Client: A glutamate sits in a loop of my target, a bacterial CheW-like domain-containing protein, and several side chains of my nanobody gather around it in the starting model.

The target is: MTRFGLFGCCQIDYAVPLLQLCKVVHGKNGFLLPGIEKTVVEVLVDDGRLVPLLFLPGLSHGDPGVARTAEYKIIVESEAGLIAFSADRTFGVVAENKGEILDSGENGIVGVAGNFKYKGKVFSILDVDFLAIKLTRGG

The starting nanobody is: QVQLVESGGGLVQPGGSLRLSCAASRSVSDLYYVGWYRQAPGKERESVASHRKYGSPYYADSVKGRFTISRDNAKNTVYLQMNSLKPEDTAVYYCTTIEDESDPPSWGQGTQVTVSS

This is the structural model for those sequences.
Amino acid sequence: MTRFGLFGCCQIDYAVPLLQLCKVVHGKNGFLLPGIEKTVVEVLVDDGRLVPLLFLPGLSHGDPGVARTAEYKIIVESEAGLIAFSADRTFGVVAENKGEILDSGENGIVGVAGNFKYKGKVFSILDVDFLAIKLTRGG
Amino acid sequence: QVQLVESGGGLVQPGGSLRLSCAASRSVSDLYYVGWYRQAPGKERESVASHRKYGSPYYADSVKGRFTISRDNAKNTVYLQMNSLKPEDTAVYYCTTIEDESDPPSWGQGTQVTVSS
């Protein structure tokens, strides 16, 4: 049974599989590196490791200043290392059987593995490994 | 407690292809995580390919473009298609799964792949 960590940023709500959720940090700020990929907002330092903060799916053309100043940073583990996402709302941990998994179909958003409907909200399930790999492989 | 049995290993020439199979004792469509690891003599076990229930397949840099992980739900089997094999791919290959995110991984006993002229 998969559980999700649920959070939101701007107008969009997201889910991340709990096994990939490392921590939620409050007020953490990063820095810009020269030559940073345009998919990366900034780089965080967490426990001595560099953690790229990525734009969330559906927000990739948003204001990077909003993403950088978000109240929370969600640090997640991928097969390719740690990455982070911005959050301004958190909704706790919910088991997948407490809501409905919606098929994303062929017209799904890049970086979204499906949708989780819970208590009237739709959460985009993040494709964490894909997002991390896109950072390392280029277009 | 998922039981895993790997097969399909063997001796193959460089440039050849091999398909590994991992038969599972439960439906592979319900597994949170399926993965292939390998261990060469004198080296650490390393992840080769994996696929989470909610996500795209992952591949190690050394095998990208050559290996493909897949599932056959009708046969309860996970596959690793290995193309353009190199001597560096010589290893014992292990299948692993996580049925529930709170459970420890299940591991198969491994199948030997040898790539040699």

Consultant: That glutamate is the target's E79, numbering each chain sequentially rather than by an antibody scheme. All the structures and binding outcomes we discuss come from computation, not measurement.

Client: What does Y to L at position 32 of the nanobody do?

Consultant: It is predicted to be beneficial. In CDR1, the tyrosine lies against the target's P17 and L19, whereas leucine rests on T2. The smaller side chain may fit better beside the target's N-terminus. This variant becomes the working design.

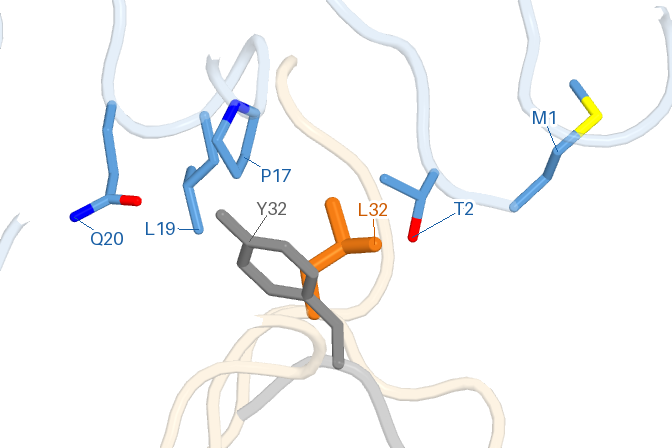
Y to L at position 32 near target T2, P17 and L19, with the old side chain gray, the new one orange and target residues blue. Throughout, dashed lines are the polar contacts of just the one model drawn; the text goes by what most predictions agree on, which may be fewer bonds.

Client: And R to E at position 52, in CDR2?

Consultant: Predicted binding is greatly reduced. The arginine touches the target's Q20 and forms salt bridges with its E79 and D129. The variant has no reliable pose, plausibly because it puts a negative charge between acidic residues. Arginine stays.

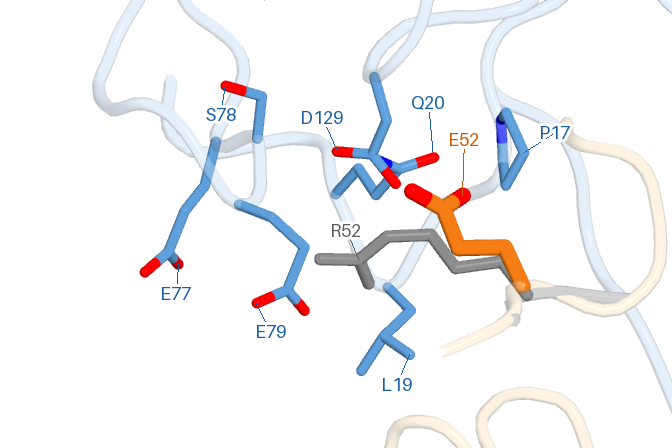
R to E at position 52, overlaid on the earlier pose, near target Q20, E79 and D129.

Client: What about Y to Q at position 54?

Consultant: The calculation strongly disfavors it, so it is dropped. This CDR2 tyrosine nestles among the target's T2, F4, I101 and I125 and hydrogen-bonds to E96. With glutamine, the complex cannot be modelled confidently. A flexible, polar side chain probably covers that largely hydrophobic patch poorly.

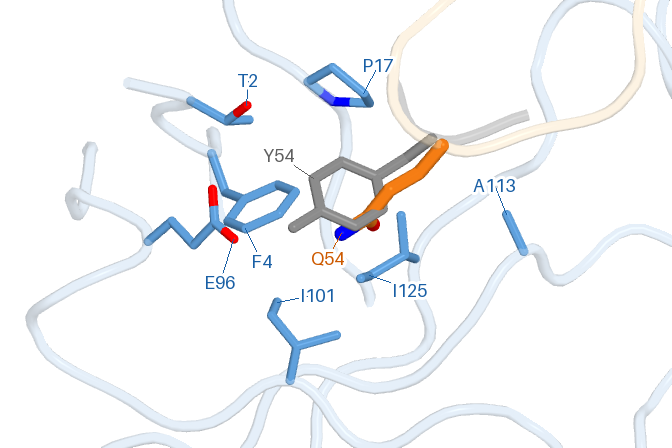
Y to Q at position 54, overlaid on the earlier pose, near target T2, F4, E96, I101 and I125.

Client: How does G to F at position 55 fare?

Consultant: It is predicted to weaken binding sharply. The CDR2 glycine only grazes the target's A113 and D127, and phenylalanine leaves the binding mode uncertain. There may be no room for a ring, or the loop may need glycine's backbone freedom. We keep glycine.

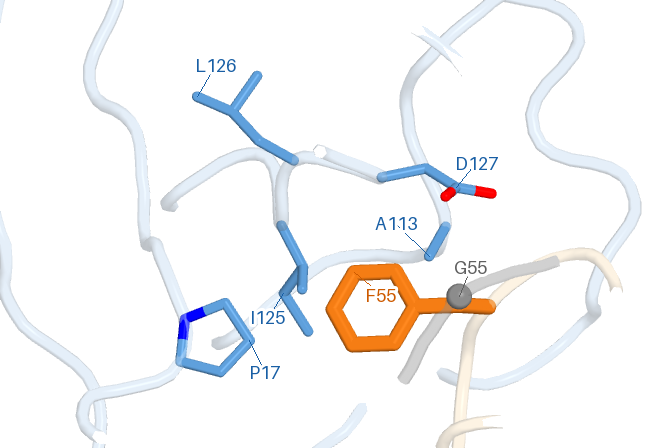
G to F at position 55, near target A113, I125 and D127.

Client: What happens with L to R at position 32?

Consultant: Predicted affinity is much lower, so leucine remains. Its contact with the target's T2 gives way to no dependable pose. A long, charged side chain may be hard to accommodate near the target's hydrophobic L19 and positive R3.

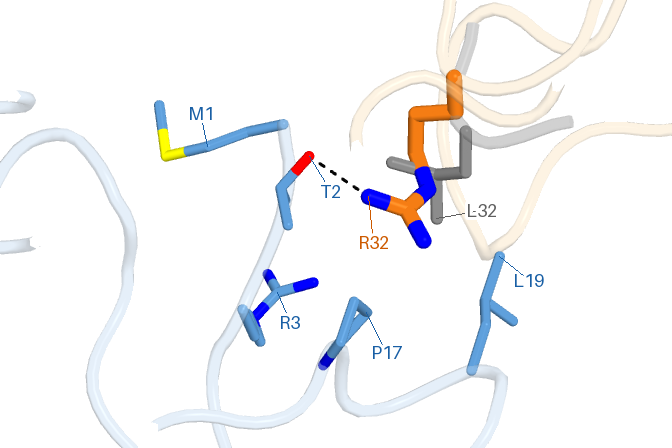
L to R at position 32, near target T2, R3 and L19.

Client: In CDR3, what about E to M at position 101?

Consultant: That mutation is predicted to be highly deleterious and is not kept. The glutamate forms a salt bridge with the target's R3, hydrogen-bonds to its backbone, and leans on R3, L18 and L19. Methionine yields no convincing pose, suggesting that nonpolar contact cannot replace the carboxylate's interactions.

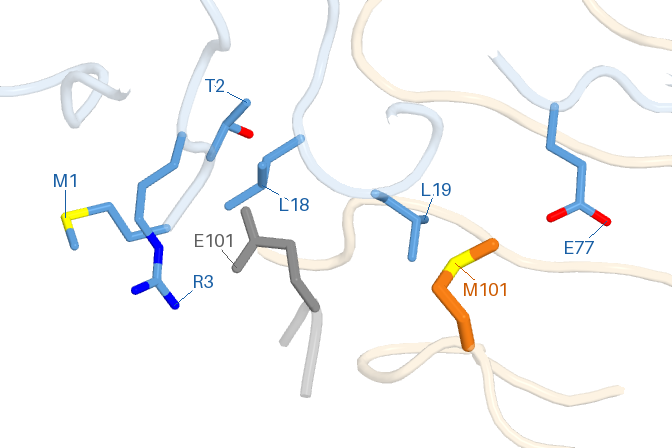
E to M at position 101, overlaid on the earlier pose, near target R3, L18 and L19.

Client: And R to I at position 52?

Consultant: It is heavily disfavored by the calculation. Isoleucine cannot reproduce arginine's salt bridges to the target's E79 and D129, and no trustworthy pose emerges. Taken with the glutamate variant, this suggests the site wants a long, positive side chain, so arginine stays.

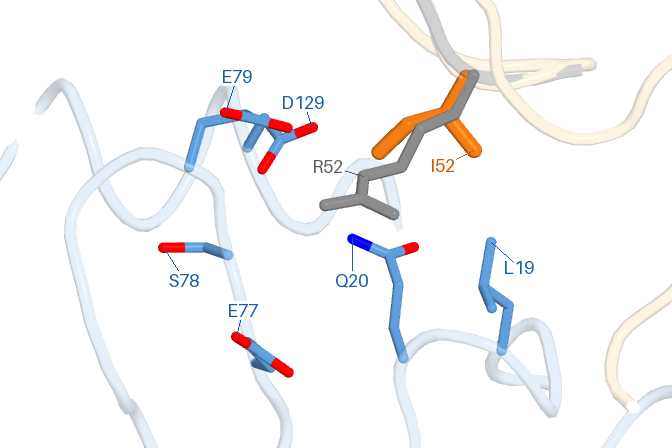
R to I at position 52, overlaid on the earlier pose, near target Q20, E79 and D129.

Client: What does Y to F at position 54 do?

Consultant: Predicted binding is improved, and this becomes the working design. Phenylalanine gives up the hydrogen bond to the target's E96 but still fits against T2, F4, I101 and I125. The nanobody's R52 also gains close contact with target D129. Considering glutamine too, the ring seems to be what matters, and the hydroxyl may not repay the cost of shedding water.

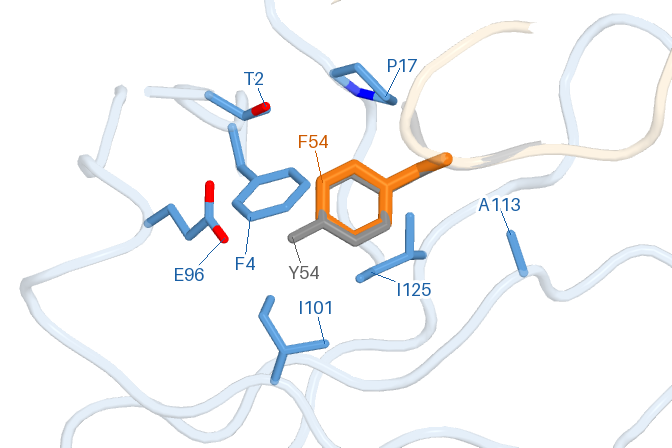
Y to F at position 54, near target T2, F4, E96, I101 and I125.

Client: How about Y to R at position 33, in CDR1?

Consultant: It is predicted to strengthen binding, and we carry it forward. The tyrosine touches and hydrogen-bonds to the target's E79, while arginine forms a salt bridge with it, probably a better match for that charge. Elsewhere, the nanobody's E101 gains packing against target R3, and its R52 loses the added packing against D129.

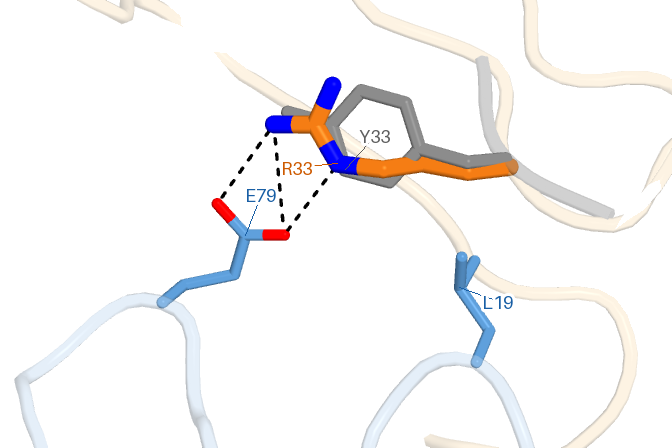
Y to R at position 33, near target L19 and E79.

Client: With those mutations in place, what about L to Y at position 32?

Consultant: Predicted affinity falls steeply. Tyrosine trades the target's T2 for P17 and L19 again, and the nanobody's D100 gains a hydrogen bond to the backbone of target M1. However, the nanobody's I98 loses contact with target L19, and its E101 with L18. The ring may keep CDR3 from settling there, so we retain leucine.

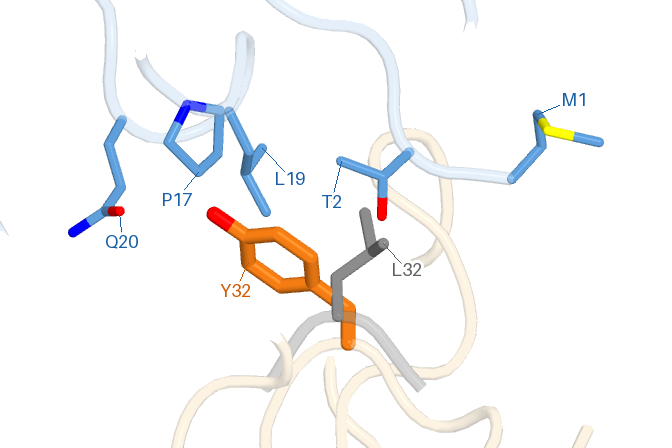
L to Y at position 32, near target M1, T2, P17 and L19.

Client: And Y to W at position 58?

Consultant: That is predicted to be neutral. Either ring at this CDR2 position lies against the target's E79 and I133, so the larger one apparently adds nothing useful. The working design keeps tyrosine.

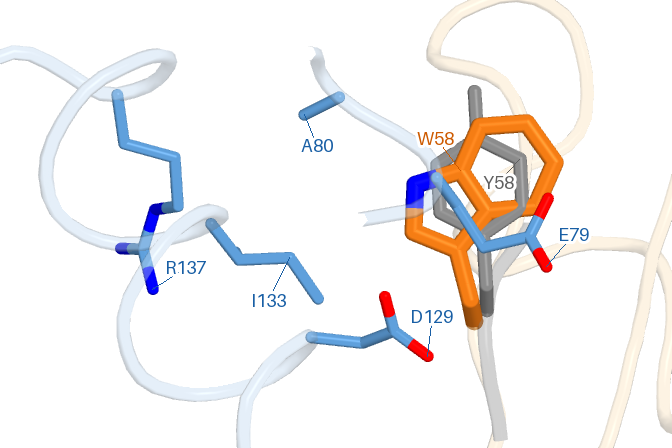
Y to W at position 58, near target E79 and I133.

Client: What about S to R at position 50?

Consultant: Predicted binding is much reduced. The CDR2 serine hydrogen-bonds to the target's E79, while arginine presses against it and forms a salt bridge. Those contacts alone don't explain the loss. With the nanobody's R33 and R52 already there, another arginine may crowd the site or repel its neighbors. Serine stays.

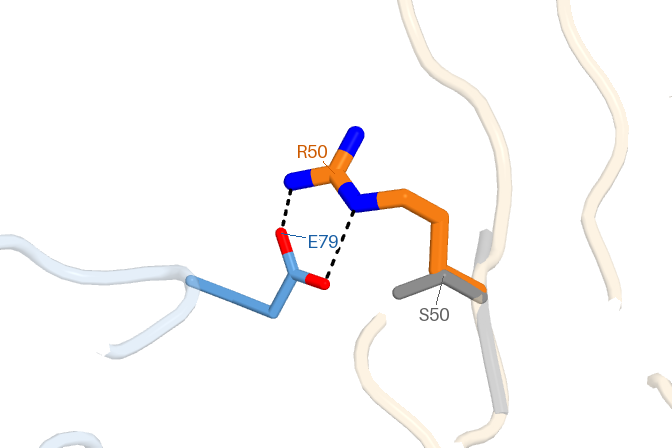
S to R at position 50, near target E79.

Client: What does D to S at position 103 do?

Consultant: Predicted binding is essentially unchanged. Neither residue at this CDR3 position makes lasting contact with the target, which probably explains the indifference. We leave the aspartate.

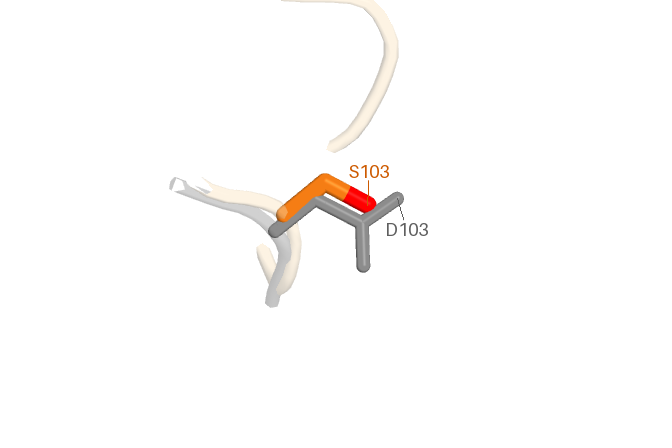
D to S at position 103, with no target residue close enough to draw.

Client: And E to T at position 101?

Consultant: It is predicted to weaken binding, though less severely than methionine. Threonine still touches the target's L19 but loses L18 and all of glutamate's interactions with R3. Both replacements point to the value of the carboxylate, so glutamate remains.

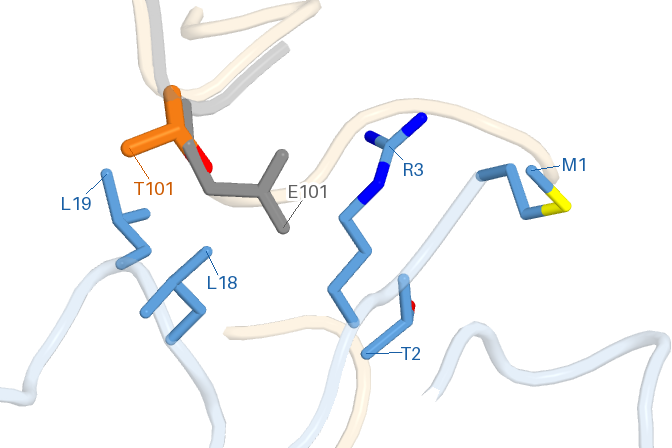
E to T at position 101, near target R3, L18 and L19.

Client: How does D to V at position 30 fare?

Consultant: The calculation finds it about neutral. The CDR1 aspartate just brushes the target's M1, and valine has no persistent contact, so little seems to be at stake. The mutation is not adopted.

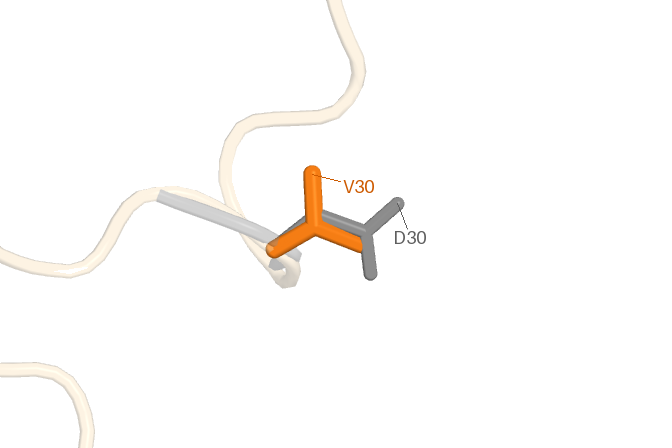
D to V at position 30, with no target residue close enough to draw.

Client: Which design is best overall?

Consultant: The working design, carrying Y to L at position 32, Y to R at position 33 and Y to F at position 54. Its predicted affinity is far higher than the starting nanobody's, and its interface is modelled with confidence.

Its sequence is: QVQLVESGGGLVQPGGSLRLSCAASRSVSDLLRVGWYRQAPGKERESVASHRKFGSPYYADSVKGRFTISRDNAKNTVYLQMNSLKPEDTAVYYCTTIEDESDPPSWGQGTQVTVSS

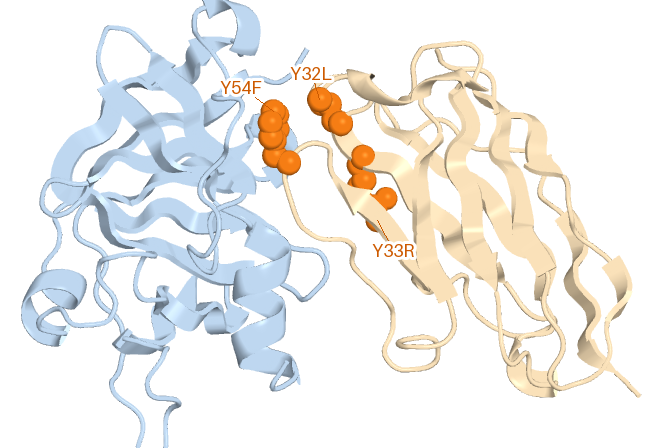
The whole final complex, with the target pale blue, the nanobody pale orange and side chains that differ from the start as orange spheres.

Client: So what does this target want from a binder?

Consultant: The predictions favor matched charges around a hydrophobic anchor. The nanobody's R33 and R52 meet target E79, with R52 also reaching D129, while a small S50 supplies a hydrogen bond. Its F54 covers the patch around target F4, I101 and I125, and its E101 holds target R3. Leucine is preferred at position 32, glycine at 55, and either tyrosine or tryptophan serves at 58.

The final model also pairs the nanobody's K53 with target E96, S56 with D127, D61 with R137, I98 with L19 and D100 with R3, though no variant tests those positions.

The calculations argue against removing the charge at nanobody position 52 or 101, replacing the ring at 54 with a flexible polar side chain, or adding bulk at 32, 50 or 55, even where that bulk brings a new salt bridge.